# Design review: a nanobody against a Paraburkholderia carrier domain-containing protein

The nanobody covered a mostly helical surface of a carrier domain-containing protein from Paraburkholderia, where exposed leucines and valines lay beside several charged residues. All structures and outcomes described here were predicted by computation, and none was measured.

Target sequence: MTDFAVSIPVFTEQKGKRHTMRERIIKIIWSAIDRENDLRDTPIDVSAGEDTQLYGLNGQVDSLGLVSLVVEVESEIERKLGASVTLVSDRAMSARRSPFATIASLADYALSLTSEVTGV

Starting nanobody, numbered sequentially rather than by an antibody scheme: QVQLVESGGGLVQAGGSLRLSCAASGYTSSILVMGWYRQAPGKERELVAGILTKRSFTYYADSVKGRFTISRDNAKNTVYLQMNSLKPEDTAVYYCAAYSYSGTLSLYWGQGTQVTVSS

In silico complex, binder last:
């Protein structure tokens, strides 16, 4: 009797499509990168998707570009998700274990802090 | 629309000090980051120091850590760069920059102020 392995979550027909918090944060990050690229002489190459290198040894942005991008992400998380998070700190800016190394690590870092503030 | 006006540059002997000022005017409430860049002849413009406008966070290029200090007077929308122990290699045009965001990202530059450090 293995048939209850498939249950319809339902409700998507009535409610439409939902986005996870991580997906919402990724969209915020993508939008911030697009805005930064409008101002950059050399755009951030995002062809690697979430593996896109941002900051650190193989990164595409210097400290100013990173701080601008991340503060913009903080602002959009507050505006769109209602969470007041602080991503930029001396510890976070460390190149060796920087959560800013890739889009993926930035998204996971932002997700962890956003979840901490919202209690989920 | 933001205007940035730098002042305080000049000629100084090595080991000396200068204080640069950058006054922001216009629509300043959306400025999130202000900072200083410099460009020496034949070199690319490089970051010197930056400061967040909404909280206590500053950052510096390695070449100036311990010698330069960035600060902000919130009431005047002005940032300062205190430059101590100046060296000839600090000679450059120093530019103020501001990032503004309120749904649209804008980057503003001042016109620059010359700093010349003689040996």
């Amino acid at each position: 009797m293995t048939d209850f392995a498939v249950s319809i979550p339902v409700f998507t027909e009535q409610k439409g499509k939902r986005h996870t918090m991580r997906e919402r944060i990724i969209k915020i990050i993508w939008s911030a990168i697009d805005r930064e690229n409008d101002l950059r002489d050399t755009p951030i190459d995002v062809s690697a998707g979430e593996d896109t290198q941002l900051y650190g040894l193989n990164g595409q942005v210097d400290s100013l570009g990173l701080v601008s991008l991340v503060v913009e992400v903080e602002s959009e998380i507050e505006r769109k998700l209602g969470a007041s998070v602080t991503l930029v700190s001396d510890r976070a800016m460390s190149a060796r274990r920087s959560p800013f190394a890739t889009i993926a690590s930035l998204a996971d870092y932002a997700l962890s802090l956003t979840s901490e503030v919202t209690g989920v | 629309q933001v205007q940035l006006v730098e002042s305080g540059g000049g000629l100084v002997q090595a080991g000396g000090s200068l204080r640069l000022s950058c006054a922001a005017s216009g629509y300043t409430s959306s400025i999130l980051v202000m900072g200083w860049y410099r460009q020496a002849p034949g070199k690319e413009r490089e970051l010197v120091a930056g400061i967040l406008t909404k909280r206590s966070f500053t950052y510096y290029a390695d070449s100036v850590k311990g010698r330069f200090t960035i600060s902000r007077d919130n009431a005047k929308n002005t940032v300062y760069l205190q430059m101590n122990s100046l060296k000839p290699e600090d000679t450059a045009v120093y530019y103020c920059a501001a990032y503004s965001y309120s749904g649209t990202l804008s980057l503003y530059w001042g016109q620059g102020t010359q700093v010349t450090v003689s040996s």

At the start, the binder's framework residues Y37 and L47 rested on target L64, while its L32 and L52 met target V71. CDR2 reached target residues 88–90, and CDR3 lay across target R35, E36 and E72.

## 1. Y101F and L105E

The Y101F and L105E changes were predicted to hurt binding severely, and the starting design stayed. In CDR3, Y101 had hydrogen-bonded to target E76, and L105 had touched target R35, E36 and L39. The mutant could not be placed reliably, but losing a hydroxyl and adding a carboxylate near target E36 were plausible costs.

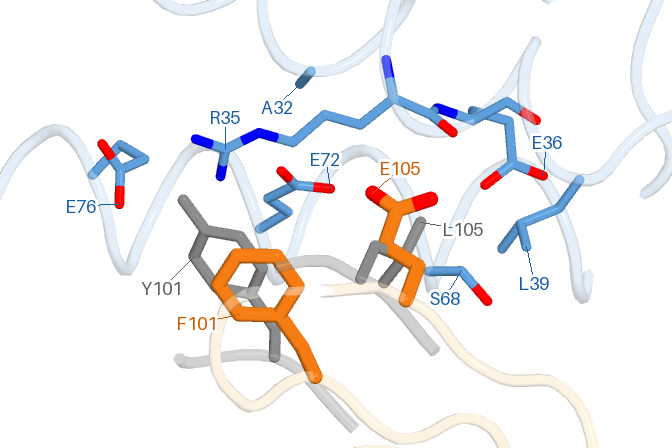
Y101F and L105E near target R35, E36, L39 and E76, with old side chains gray, new ones orange and target residues blue. These views use one predicted model apiece and draw its polar contacts as dashes; a bond that most other predictions lack is treated as absent in the text.

## 2. L52Y and Y59F

The L52Y, Y59F mutant was expected to bind far less avidly than the starting design. In CDR2, L52 had met target V71, and Y59 target S63, L64 and V67. No dependable pose emerged to show whether added bulk or the missing hydroxyl mattered.

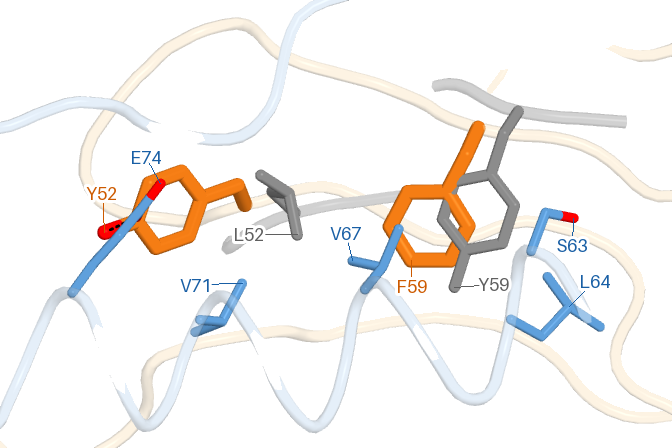
L52Y and Y59F beside target S63, L64, V67 and V71.

## 3. V33I and M34T

V33I with M34T was predicted to enhance affinity, and both were carried forward. In CDR1, V33 had only grazed target L64 and V67, whereas isoleucine settled against both and against S68. Binder T34 merely brushed target L64. Isoleucine's extra carbon may have filled a hydrophobic gap, though the mutations were not tested separately.

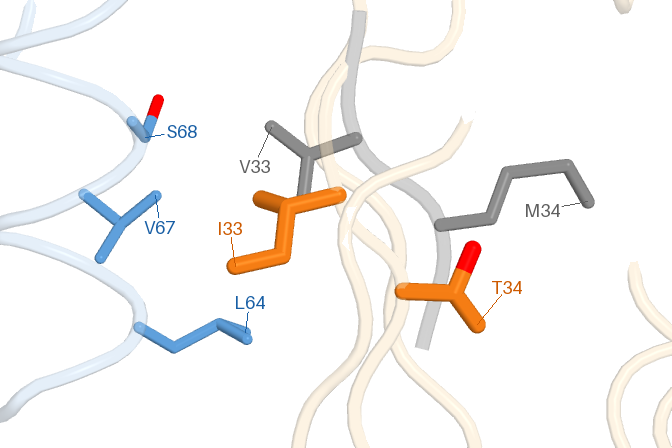
V33I and M34T with target L64, V67 and S68.

## 4. T53S and Y99R

T53S and Y99R together appeared favorable to modelled binding, and both were kept. CDR2 position 53 made no lasting contact with either side chain. In CDR3, Y99 had hydrogen-bonded to target E36 and spread over L39, L64, G65 and S68. Arginine retained the S68 contact and formed a salt bridge with E36, so charge pairing may have outweighed the lost packing.

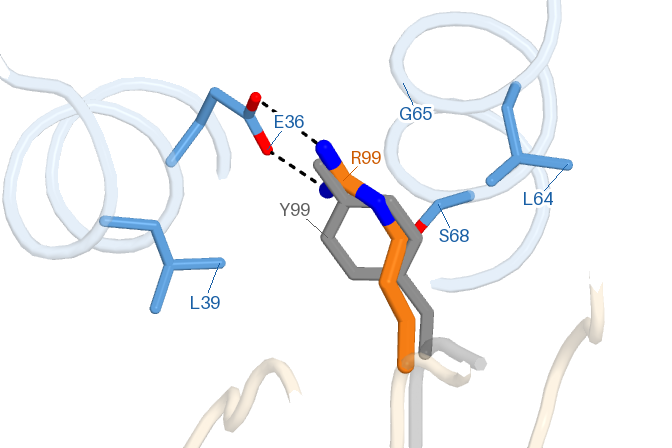
Y99R among target E36, L39, L64, G65 and S68.

## 5. F57L and Y101R

The computed effect of F57L and Y101R was a large drop in target engagement relative to the best design so far. Leucine at CDR2 position 57 still met target V88, S89 and D90 but lost V67 and M93. Binder R101 only skimmed the surface, giving up tyrosine's packing against target R35 and E72 and its hydrogen bond to E76.

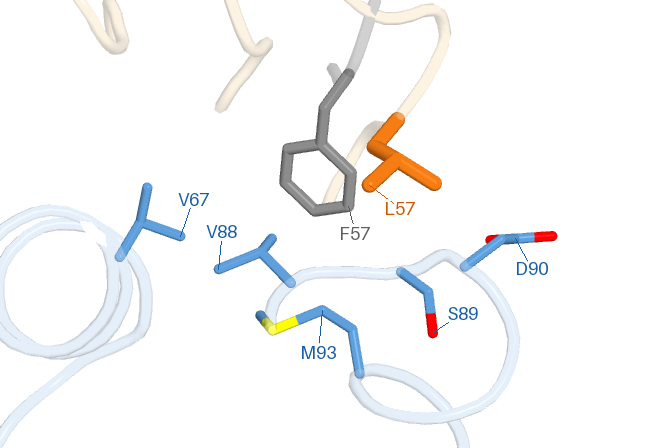
F57L with target V67, V88, S89, D90 and M93.

## 6. T34I and S106V

The T34I and S106V changes hurt predicted binding badly. Binder position 34 lost its faint touch on target L64, and CDR3 position 106 grazed target L39 as before. Binder F57 also left target V67, but these small shifts did not explain so large a loss.

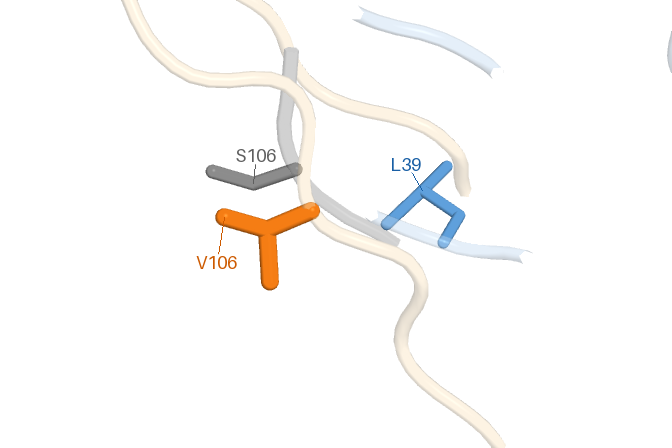
S106V beside target L39.

## 7. Y101N and G103Y

The Y101N, G103Y mutant was expected to bind much less avidly than the best design so far. The short asparagine lost tyrosine's contacts with target R35, E72 and E76. The new CDR3 tyrosine reached target R79, but CDR2 lost its hold on target V71, V88 and S89, suggesting a poor trade for one peripheral contact.

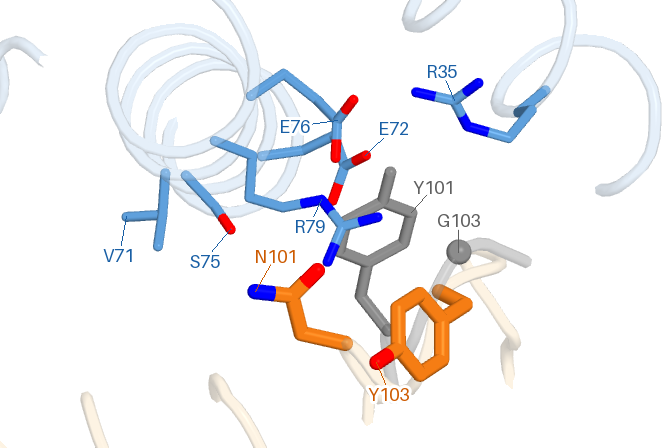
Y101N and G103Y near target R35, V71, E72, E76 and R79.

## 8. R99H and L105H

R99H with L105H was predicted to reduce affinity. Both histidines hydrogen-bonded to target S68, and binder H105 also to target E72, but the salt bridge to target E36 disappeared, as did that between binder R55 and target E74. Mostly neutral histidine was probably a weak substitute for arginine beside an acid.

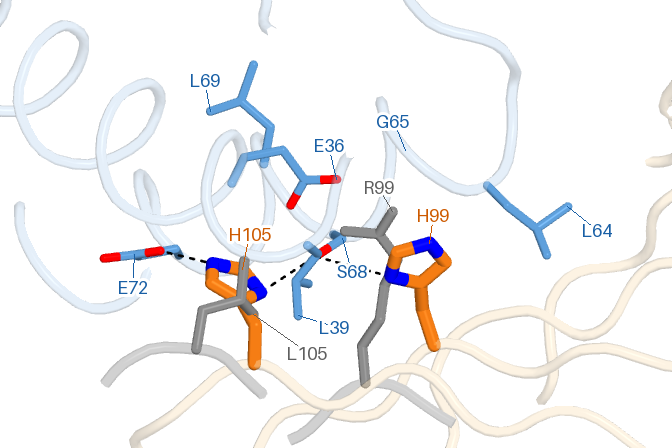
R99H and L105H with target E36, L64, S68 and E72.

## 9. F57M and R99Q

Placed in the best design so far, F57M and R99Q seemed strongly unfavorable to predicted binding. They removed the ring lying on target V67, V88 and M93 and the charge paired with target E36. Either loss could have mattered, as the mutant's pose was uncertain.

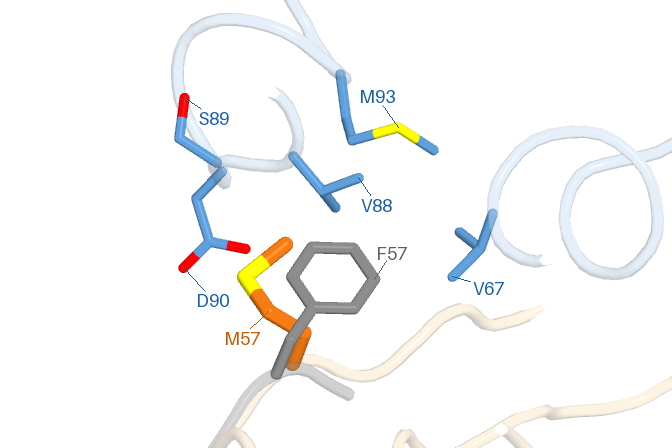
F57M near target V67, V88, D90 and M93.

## 10. I33V and R99Y

With the reversions I33V and R99Y, modelled target engagement fell, so I33 and R99 stayed. Valine still contacted target L64 and V67 and added S68, weakening the case for gap-filling by isoleucine. Tyrosine regained its broad packing but offered target E36 a hydrogen bond in place of a salt bridge, again suggesting that charge mattered.

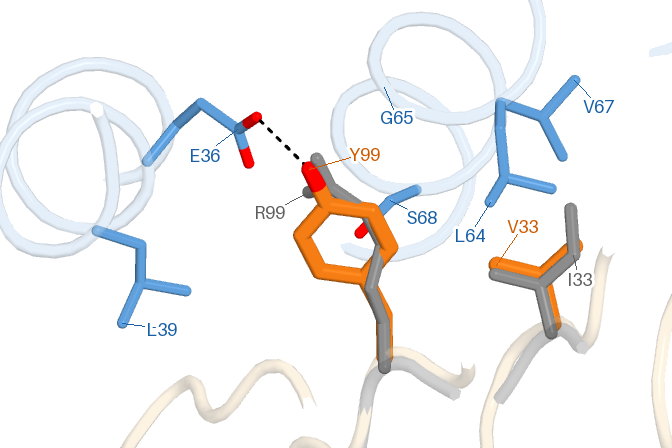
I33V and R99Y with target E36, L39, L64, V67 and S68.

## 11. L32Y and L105M

The L32Y and L105M changes were computed to hurt binding greatly. CDR1 position 32 exchanged hydrophobic contact with target V71 for packing and a hydrogen bond at S68. Binder M105 kept target L39 but lost R35 and E72, as binder Y101 also did. The new polar bond apparently could not compensate.

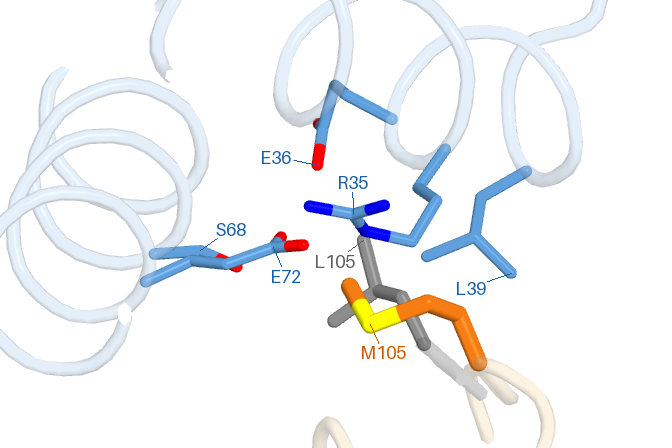
L105M beside target R35, E36, L39 and E72.

## 12. G35I and R99M

The G35I, R99M mutant was expected to bind far less avidly than the best design so far, and it yielded no trustworthy pose. G35 in CDR1 had sat just against target L64, perhaps leaving no room for isoleucine, and methionine could not form the salt bridge to target E36.

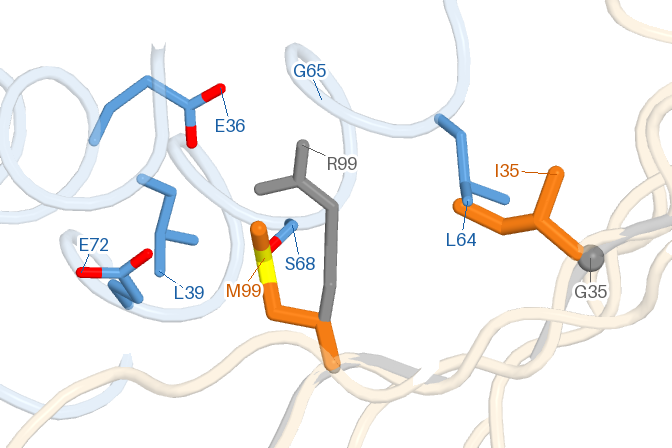
G35I and R99M laid onto the earlier design's pose, near target E36, L64 and S68.

## 13. R55G and Y59R

R55G with Y59R was predicted to enhance affinity, and this became the best design so far. Glycine gave up the salt bridge to target E74, while binder R59 touched target S63 as tyrosine had. Binder S56 gained a hydrogen bond to target D90, and binder L32 and Y37 reached target V67 and D62, respectively. A more flexible CDR2 may have let the binder reseat.

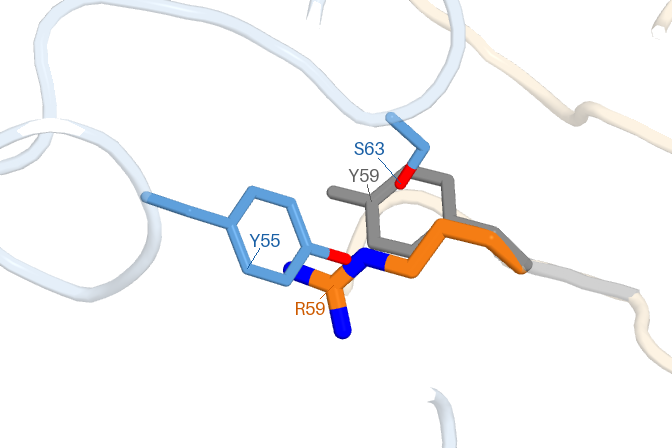
Y59R with target Y55 and S63, the old binder laid onto the new pose.

## 14. R59Y and L105R

R59Y and L105R appeared favorable to computed binding, and both were carried forward. The restored tyrosine still touched target S63. Binder L105 had by then rested on target S68 and E72; arginine formed salt bridges with both E36 and E72, added packing on L69 and hydrogen-bonded to the A32 backbone. That network plausibly outweighed repulsion from nearby target R35.

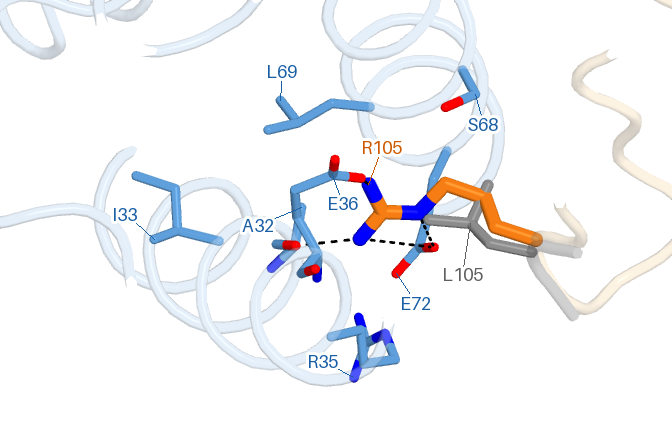
L105R among target A32, R35, E36, L69 and E72.

## 15. G50I and R105N

The predicted effect of G50I and R105N was sharply reduced target engagement. Isoleucine in CDR2 pressed on target L64 and V67, where glycine had hardly reached, and the pose moved. Asparagine hydrogen-bonded to target E72 but lost both salt bridges and the bond to target A32, which the added hydrophobic contact apparently could not replace.

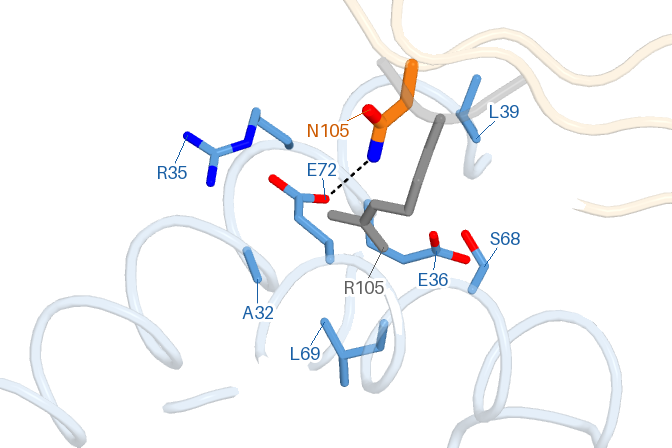
R105N near target A32, R35, E36, L39 and E72.

## 16. F57L and R99S

The F57L and R99S changes hurt modelled binding severely. Leucine still met target M93, but the backbone hydrogen bond to target D90 was gone. Serine preserved the contacts with target L64 and S68 while losing the E36 salt bridge, consistent with a need for a long, positive side chain.

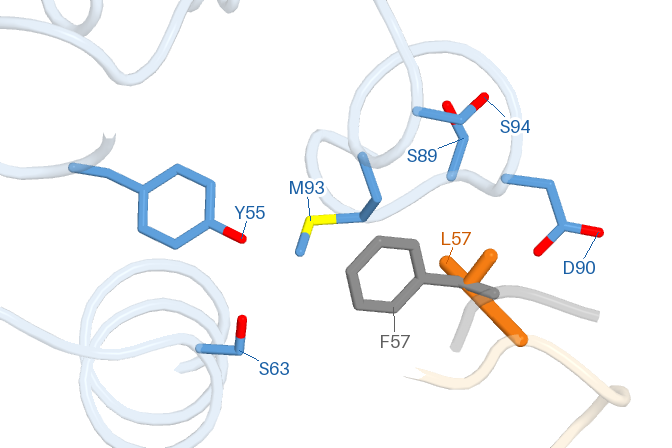
F57L with target S89, D90, M93 and S94.

## 17. L32P and L52M

The L32P, L52M mutant was expected to bind much less avidly than the best design so far. Binder L32 had covered target V67, S68 and V71, and binder L52 had touched target V67. Proline may have distorted CDR1, but no reliable pose was available to check this.

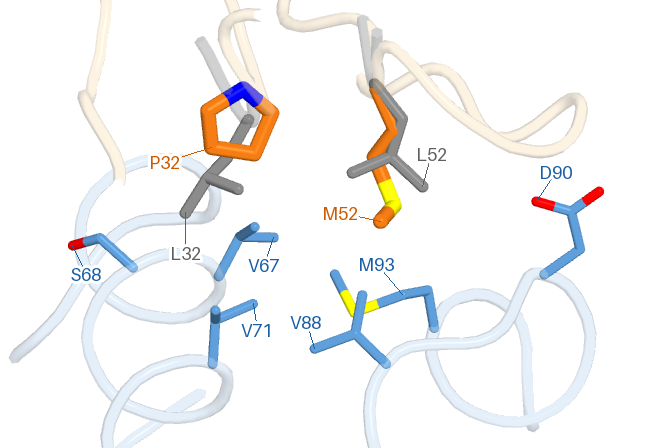
L32P and L52M laid onto the earlier design's pose, near target V67, S68 and V71.

## The final design and what the target favored

Mutant 14 was the overall best, with far better predicted binding than the start. It carried V33I, M34T, T53S, R55G, Y99R and L105R.

Final sequence: QVQLVESGGGLVQAGGSLRLSCAASGYTSSILITGWYRQAPGKERELVAGILSKGSFTYYADSVKGRFTISRDNAKNTVYLQMNSLKPEDTAVYYCAARSYSGTRSLYWGQGTQVTVSS

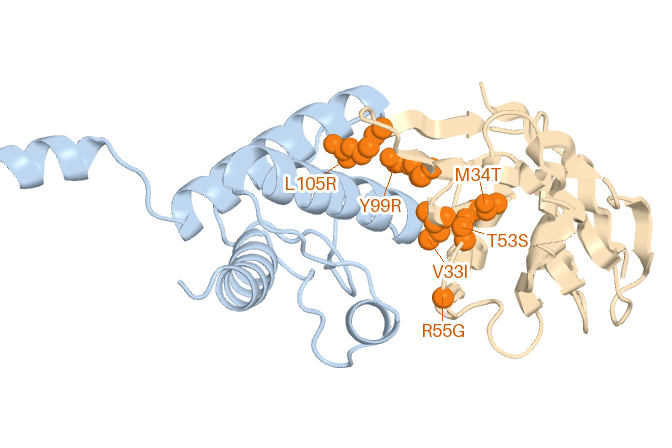
The final complex, with the target pale blue, the binder pale orange and side chains that differ from the start as orange spheres.

Because mutations came in pairs, preferences at single positions remained inferences. The predictions favored hydrophobic cover of target L64, V67 and V71 by binder L32, I33, Y37, L47 and L52. Beside it, they favored arginines at binder positions 99 and 105, both pairing with target E36 and the latter also with E72. Aromatic side chains suited the flanks, with binder F57 on target M93 and binder Y101 on target V71, E72 and S75. Binder S56 and the F57 backbone held target D90, whereas the salt bridge to target E74 was dispensable.

The predictions argued against replacing either binder arginine with a neutral residue, removing the rings at 57 or 101, changing the leucines at 32 or 52, or putting isoleucine at 34, 35 or 50.